Changes to a nanobody modelled against ribonuclease VapC from Halobacteria

Target sequence: MKVFVDTNVFIASITEEPARGEIATELLNENYEFCTSILNLMEIRSVLTKKKRVEQEQVENILTDIYGRVDIYAPEISDQISAYSLQEDTLLYTLDCVLLALAEDVDATMVTFDGELLEHGAIEPAELIE

Starting nanobody (the first template), numbered sequentially along the chain: QVQLVESGGGLVQPGGSLRLSCVDSRSIFGAYFLNWYRQAPGKERELVAALAGTRYTNYADSVKGRFTISRDNAKNTVYLQMRDLKPEDTAVYYCNLEDVLSDDEGPWGQGTQVTVSS

Folding the sequences together gives this model.
């Protein structure tokens, strides 16, 4: 089973978020085929560097660890076209639509904590560890 | 609701040490970013130290190697250990929690005064 990991799952694990952090870390230690997008990595970098929250070398180490464990995809033009169609039919933000289109293109199930994405075909991390 | 109370400030000679404490009145420090800021008279508030989870830190260049941020979850306390204090470290020091999912302005306490006499 290929699992597309959303940004908030990585962040919950990295920051050791109460309850969600343990679930996210447990999921990421499972033996699935994990993937994400280059856009998700850019978001992780943005979150961790905002207001100088995490030192730059530590951010690079975190991202390097992700690169070593997780397949990284980049959206194609077709993913952006599919995202426009999805955005017209839903209340999702544009980026979320691009990520859903990409996950579908690579035949992956998206895992997230985001309620809007959960209403549109994504699943919670807890569903994959029990 | 979150209530942060800073303590441990005071008057100290150059080269001296202080340990600041910040207590959360609730029993849980979450996975939020924990920060120490300082503000000297007539200056903007600046980030001094940041801690994400238990492992990931950042420090202002002016305090690297002299200050250490840490947390004790059993006591719901964040510390700032300050060593080799200099007159330019004189400021009111504040602790702050930031929610990674929201950029809402968090509450600020009264802070604790650190004065380094020349």
């Amino acid at each position: 089973m290929k699992v597309f990991v959303d940004t908030n799952v990585f962040i919950a694990s990295i920051t050791e978020e109460p309850a969600r952090g343990e679930i996210a870390t447990e999921l990421l230690n499972e033996n699935y085929e994990f993937c994400t997008s280059i856009l998700n990595l850019m978001e992780i970098r943005s979150v961790l560097t905002k207001k100088k929250r995490v030192e730059q070398e530590q951010v690079e180490n975190i991202l390097t660890d992700i690169y070593g464990r997780v397949d990284i995809y980049a959206p194609e033009i077709s993913d952006q076209i599919s995202a426009y169609s999805l955005q017209e039919d839903t209340l999702l933000y544009t980026l979320d639509c691009v990520l859903l289109a990409l996950a579908e293109d690579v035949d992956a199930t998206m895992v997230t904590f985001d309620g809007e994405l959960l209403e549109h075909g994504a699943i919670e991390p807890a569903e994959l560890i029990e | 609701q979150v209530q942060l109370v800073e303590s441990g400030g005071g008057l100290v000679q150059p080269g001296g040490s202080l340990r600041l404490s910040c207590v959360d009145s609730r029993s849980i420090f979450g996975a939020y970013f924990l920060n120490w800021y300082r503000q000297a008279p007539g200056k903007e508030r600046e980030l001094v130290a940041a801690l994400a989870g238990t492992r990931y830190t950042n420090y202002a260049d002016s305090v690297k190697g002299r200050f250490t941020i840490s947390r004790d979850n059993a006591k719901n306390t964040v510390y700032l250990q300050m060593r080799d204090l200099k007159p330019e470290d004189t400021a009111v020091y504040y602790c702050n929690l930031e929610d990674v999912l929201s950029d809402d302005e968090g509450p600020w306490g009264q802070g604790t005064q650190v004065t380094v006499s020349s």

All structures are predicted, and each effect comes from comparing computed interfaces rather than from measurement.

1. N58L, in CDR2, is expected to reduce affinity. In the template, Asn58 hydrogen-bonds to the backbone of target Lys52 and rests against that residue, Val54 and Glu55. Leucine is similar in size but lacks the amide, so the lost hydrogen bond is a plausible cause, although the mutant cannot be placed reliably on the target.

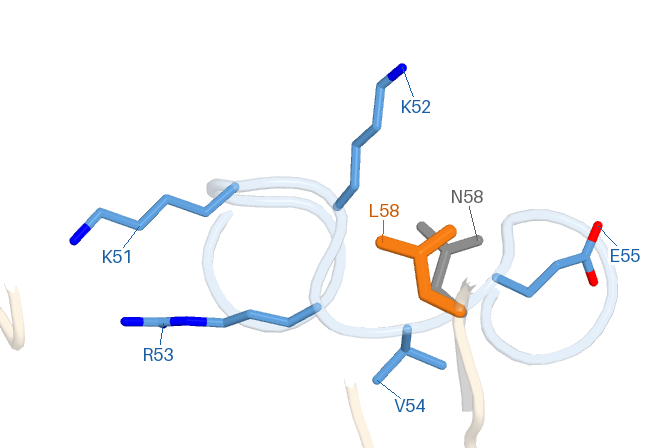
N58L beside target residues Lys51 to Glu55, with the old side chain in gray, the new one in orange and target residues in blue. Only one of the repeated predictions is pictured each time, with dashes for its possible hydrogen bonds; the text goes by what most predictions agree on, which may be fewer bonds.

2. D103S, in CDR3, should leave affinity essentially unchanged. Asp103 forms a salt bridge with target Lys50, whereas Ser103 bonds through its backbone to target Lys51. The charge pair appears replaceable, and the template keeps Asp103.

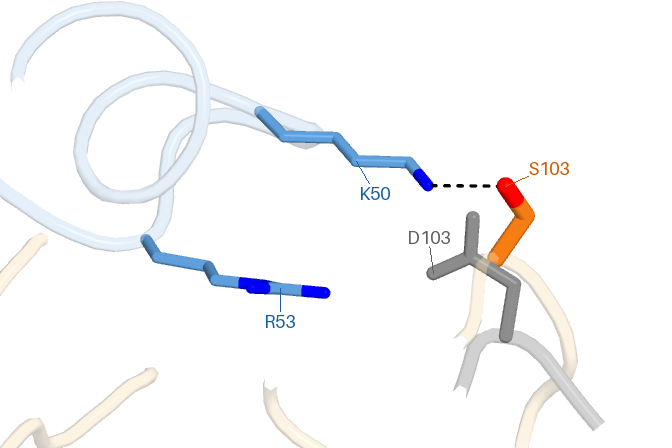
D103S with target Lys50 and Arg53.

3. Combining R55N, Y56I and N58E in CDR2 lowers the expected affinity. The changes remove the salt bridge from Arg55 to target Glu16, the Tyr56 ring that lies against target Ile14, Val54, Gln58 and Ile62, and the Asn58 amide. No dependable binding mode emerges, and the loss cannot be assigned to any one change.

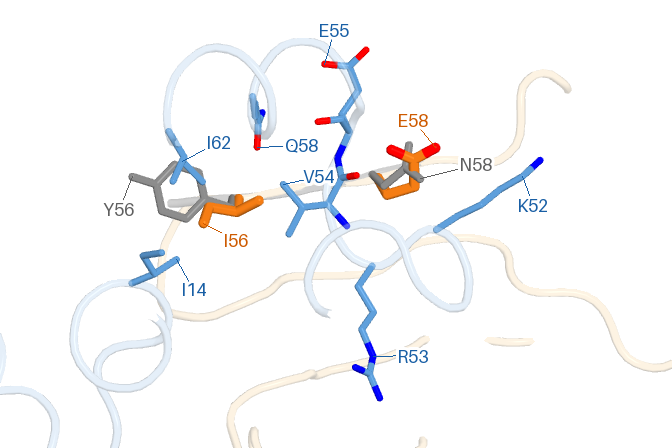
Y56I and N58E near target Ile14, Lys52 to Glu55, Gln58 and Ile62.

4. Y56F is expected to enhance affinity greatly. The CDR2 ring keeps its contacts with target Ile14 and Val54 and trades Gln58 and Ile62 for Thr15 and Arg53. As the nanobody shifts, its Phe33 reaches target Ile11 and its Asn35 engages target Lys51 and Arg53, while Thr54 and Thr57 lose hydrogen bonds. A ring without a hydroxyl probably suits this largely nonpolar patch better. The mutant becomes the template.

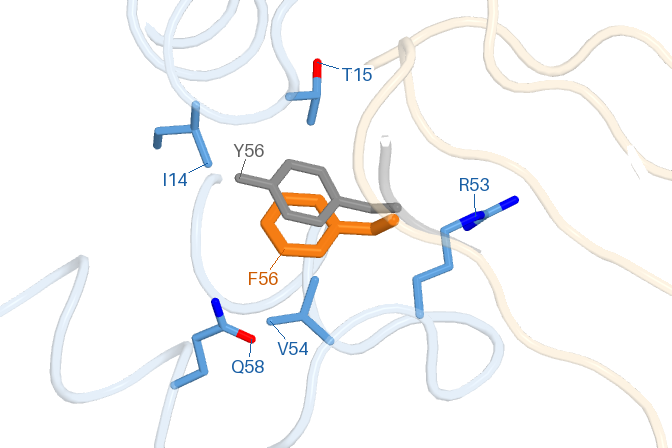
Y56F among target Ile14, Thr15, Arg53, Val54 and Gln58.

5. With L101W, in CDR3, expected affinity rises. Leu101 contacts target Thr7, whereas the larger indole spans Asn8, Ile11 and Val47, presumably covering more of the nonpolar helical surface. The nanobody moves again: its Phe33 leaves target Ile11, Thr15 and Val47 for Leu48, its Ala31 meets target Thr15, and its Tyr37 hydrogen-bonds to target Arg53. Trp101 is carried forward.

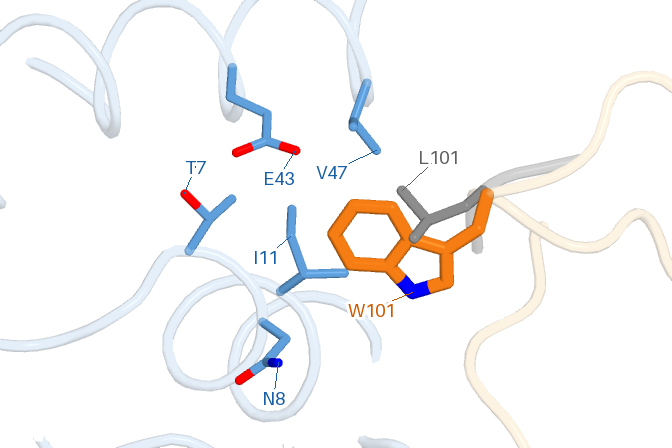
L101W with target Thr7, Asn8, Ile11, Glu43 and Val47.

6. Together, G53E, R55N and F56Y are expected to reduce affinity sharply. In the template, Gly53 pairs its backbone with that of target Thr15, Arg55 only grazes target Gln58, and Phe56 sits against target Ile14, Val54 and Ile62. Glutamate could crowd this close backbone approach and be repelled by target Glu16. However, the mutant's position is uncertain, and the returning hydroxyl at 56 may account for much of the loss.

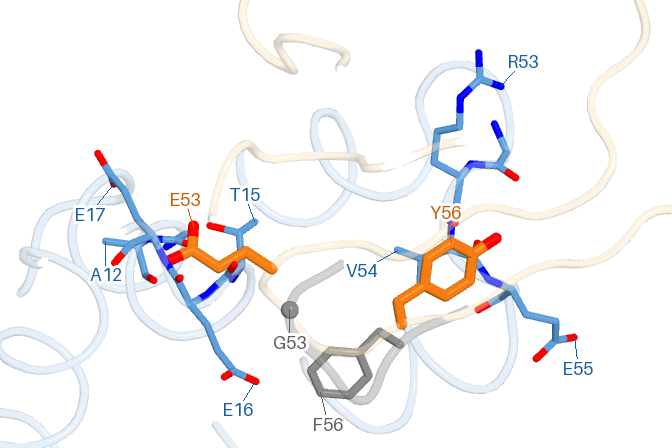
G53E and F56Y near target Ile11, Thr15 to Glu17 and Lys52 to Glu55.

7. A large drop in expected affinity follows T54V, F56Y and W101L. Nanobody Thr54 hydrogen-bonds to target Glu16; valine, lacking the hydroxyl, instead lies against Glu16 and Pro18 and makes a backbone bond to Thr15. Tyr56 exchanges target Ile62 for Thr15, Leu101 falls back to target Thr7, and the nanobody shifts. Because both earlier gains are reversed here, the cost of T54V itself is unknown.

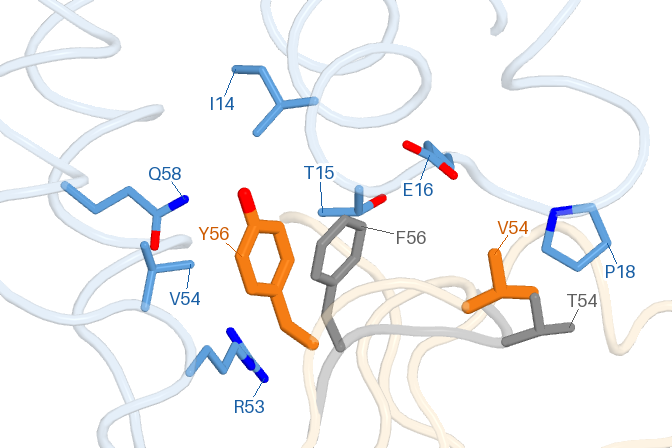
T54V and F56Y with target Ile14, Thr15, Glu16, Pro18, Arg53, Val54 and Gln58.

8. V100F, in CDR3, is expected to weaken binding substantially. Val100 touches target Val47 and hydrogen-bonds through its backbone to target Lys50. Phenylalanine keeps Val47 and reaches Thr7 and Asn8 but loses that bond. The nanobody is displaced, parting its Phe33 from target Leu48 and its Tyr37 from target Arg53, which suggests that a second bulky ring fits poorly beside Trp101.

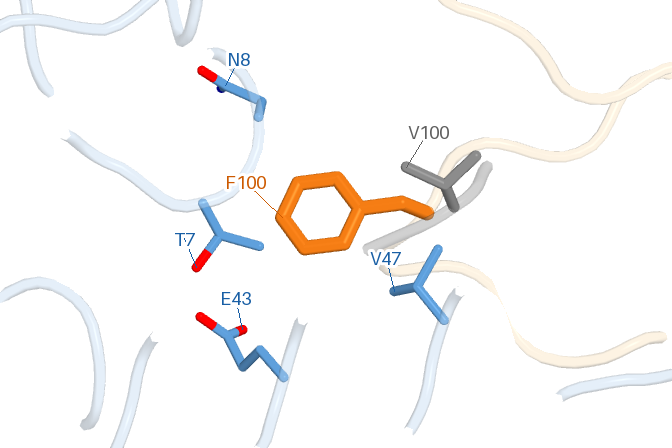
V100F with target Thr7, Asn8, Glu43 and Val47.

9. Expected affinity falls steeply with S102D. The backbone of Ser102, in CDR3, hydrogen-bonds to target Lys50, but Asp102 makes no lasting contact despite the nearby positive charge. Nanobody Ala31 also leaves target Thr15, and framework Leu47 leaves target Arg53. An extra carboxylate beside Asp103 and Asp104 may unsettle the loop.

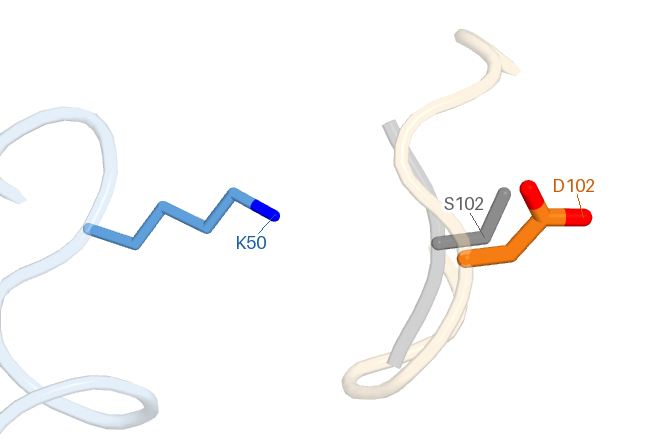
S102D near target Lys50.

10. I28V, G30S and S102T are jointly expected to enhance affinity. CDR1 positions 28 and 30 only skim the target loop carrying Glu17 and Pro18, both before and after, and Thr102 gives up the backbone bond to target Lys50. The gains lie next door, where Tyr32 settles against target Pro18 and Asp103 against Lys50. The effect may therefore be indirect, through loop shape, and no single change can be credited. All three enter the template.

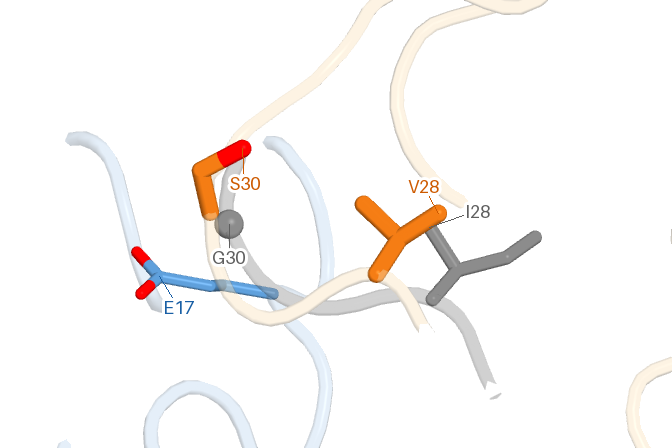
I28V and G30S near target Glu17.

11. N58K is expected to reduce affinity considerably. Lys58 still lies along target Lys52 and Glu55, and touches Arg53 in place of Val54, but the hydrogen bond to the Lys52 backbone disappears. Nanobody Thr57 also loses a bond to target Gln58. The long, positive side chain seems a poor substitute for a short amide against this already basic loop.

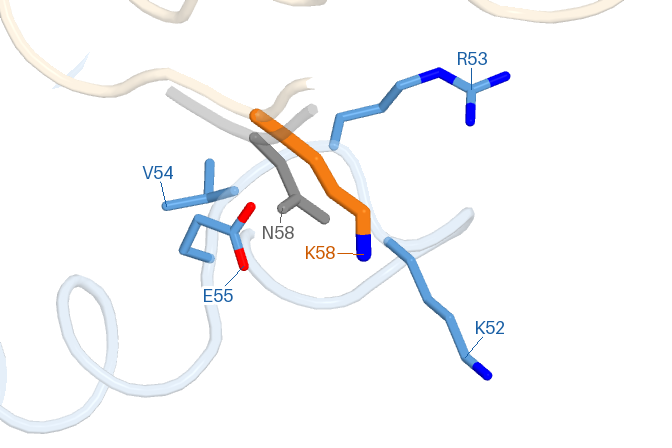
N58K beside target Lys52, Arg53, Val54 and Glu55.

12. For N58S, the expected loss of affinity is large. Serine can form hydrogen bonds but is apparently too short to reach the target Lys52 backbone, and it holds none of the contacts of Asn58. The nanobody shifts, and its Ala31, Tyr32 and Phe33 part from target Glu17, Pro18 and Leu48, respectively. Polarity alone does not seem sufficient here.

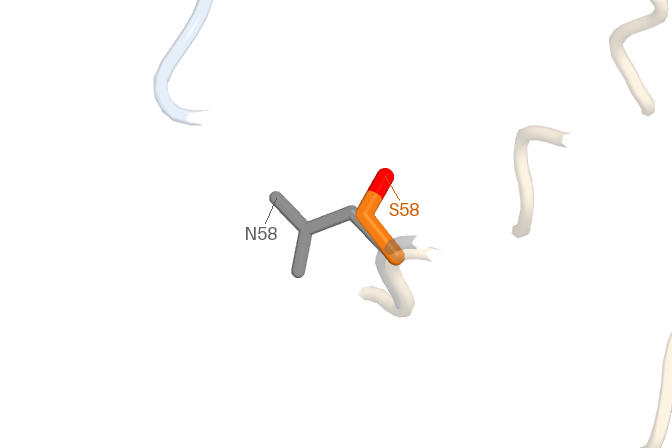
N58S, with no target residue close enough to be drawn.

13. F56Y on its own is expected to reduce affinity strongly. Tyrosine retains the contacts with target Ile14, Val54 and Ile62 and adds Gln58, but nanobody Thr57 loses its side-chain bond to that glutamine, and nanobody Leu47 leaves target Arg53. The hydroxyl may be costly to bury or may disturb Gln58. The result agrees with mutant 4 and could explain much of the loss in mutants 6 and 7.

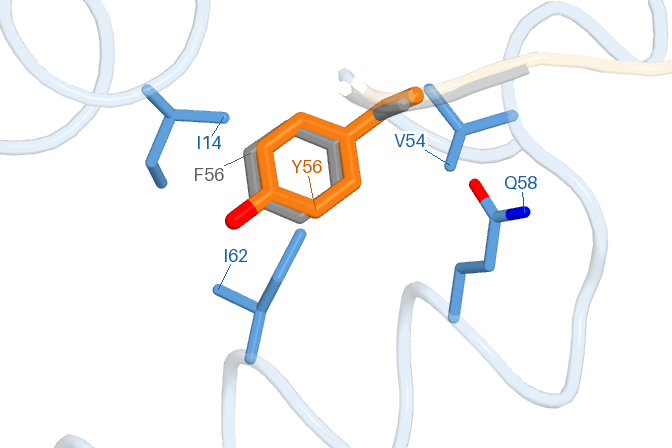
F56Y among target Ile14, Val54, Gln58 and Ile62.

14. The mutant carrying A31V, L34H and W101N has a much lower expected affinity. Val31 loses the contacts of Ala31 with target Thr15 and Glu17, and the small, polar Asn101 only brushes target Asn8 and Asp114, giving up Ile11 and Val47. Position 34 has no stable target contact either way, though histidine there could disturb the nanobody's core. The binding mode shifts, and the three effects cannot be separated.

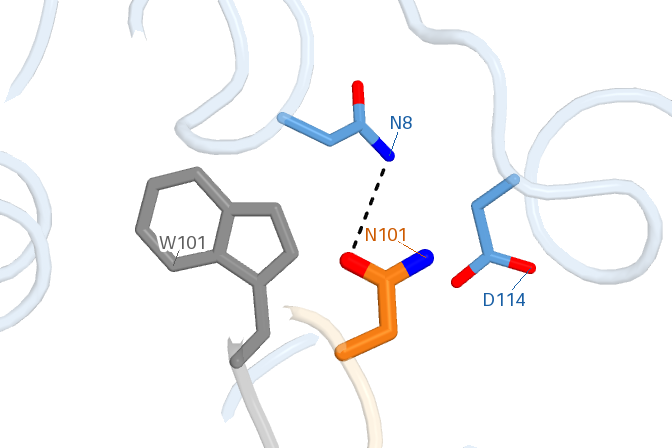
W101N with target Asn8 and Asp114.

15. Y32V, in CDR1, is expected to cost a great deal of affinity. Tyr32 lies against target Pro18, a favorable pairing for an aromatic ring, whereas valine contacts Glu17 instead. The nanobody moves, and its Ala31 loses Glu17 while its Phe33 trades target Leu48 for Val47. The ring probably helps hold CDR1 in position.

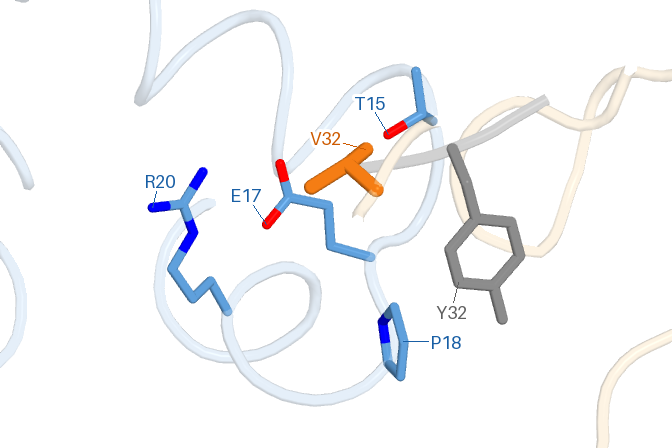
Y32V with target Thr15, Glu17, Pro18 and Arg20.

16. Introducing F29W, F56L and N58V is expected to reduce affinity markedly. Position 29 remains at the fringe of target Glu17. Leu56 keeps only target Val54, giving up Ile14 and Ile62, and Val58 touches target Arg53 and Val54 without bonding to the Lys52 backbone. Nanobody Thr57 loses its backbone pairing with target Glu55, and nanobody Asp61 comes close to that like charge. The CDR2 changes are the likelier causes, though neither is isolated.

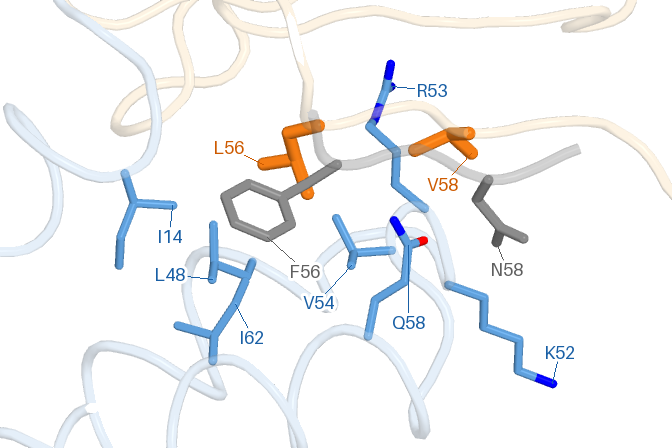
F56L and N58V with target Ile14, Leu48, Lys52 to Val54, Gln58 and Ile62.

17. A31V alone brings a large expected reduction in affinity. The Ala31 methyl fits against target Thr15 and Glu17, while valine leaves both and makes only a glancing contact with Pro18. More distant contacts go too, including that of nanobody Leu47 with target Arg53. The site seems too tight for a branched side chain, which may also contribute to the loss in mutant 14.

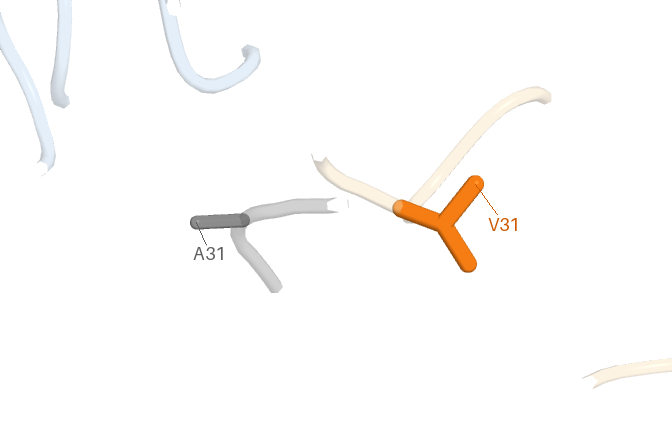
A31V, with no target residue close enough to be drawn.

18. A52L, in CDR2, is expected to reduce affinity severely. Ala52 lightly touches target Ile14, Thr15 and Val54. Leucine presses on Thr15 and the nanobody shifts: its Thr54 gains contacts with the target, but its Ala31, Tyr32 and Phe33 lose Glu17, Pro18 and Leu48. The added bulk probably levers CDR1 out of place.

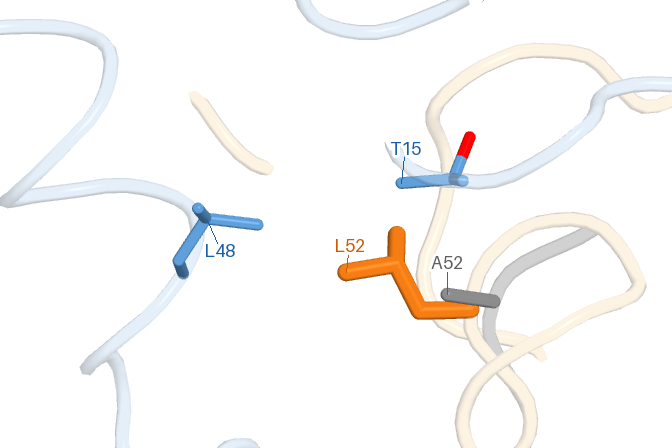
A52L with target Thr15 and Leu48.

The best design overall is mutant 10, which carries I28V, G30S, Y56F, L101W and S102T. Its interface is modelled with confidence, and its expected affinity is far above that of the starting nanobody.

Final sequence: QVQLVESGGGLVQPGGSLRLSCVDSRSVFSAYFLNWYRQAPGKERELVAALAGTRFTNYADSVKGRFTISRDNAKNTVYLQMRDLKPEDTAVYYCNLEDVWTDDEGPWGQGTQVTVSS

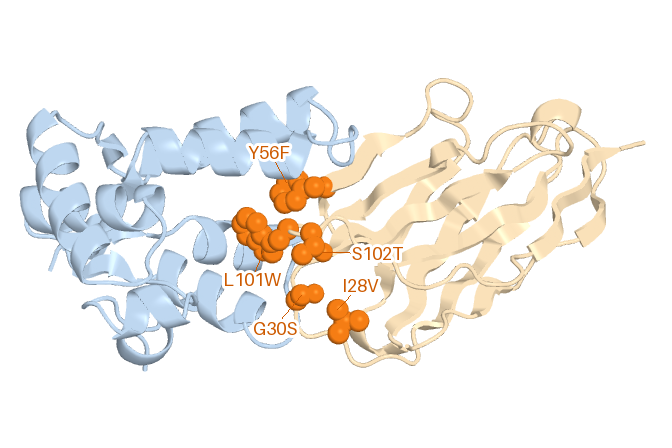
The final complex, with the target in pale blue, the nanobody in pale orange and side chains that differ from the start as orange spheres.

The predictions favor aromatic side chains on the target's nonpolar patches: Phe56 against Ile14, Val54 and Ile62, Trp101 against Asn8, Ile11 and Val47, and Tyr32 against Pro18. They also favor asparagine at nanobody position 58, whose amide reaches the target Lys52 backbone, and compact residues where the fit appears close, namely Ala31, Ala52 and Val100.

Other nanobody contacts are present in the final model but are not tested individually. Phe33 lies against target Leu48 and Arg53, Gly53 and Thr54 hydrogen-bond to target Thr15 and Glu16, Thr57 bonds to target Glu55 and Gln58, and Glu98 forms salt bridges with target Lys51 and Arg53. The charge on nanobody Asp103 appears dispensable, at least in the starting design.

On the nanobody, the predictions argue against tyrosine at 56, replacing Asn58, shrinking Tyr32 or Trp101, adding bulk at 31, 52 or 100, and placing aspartate at 102.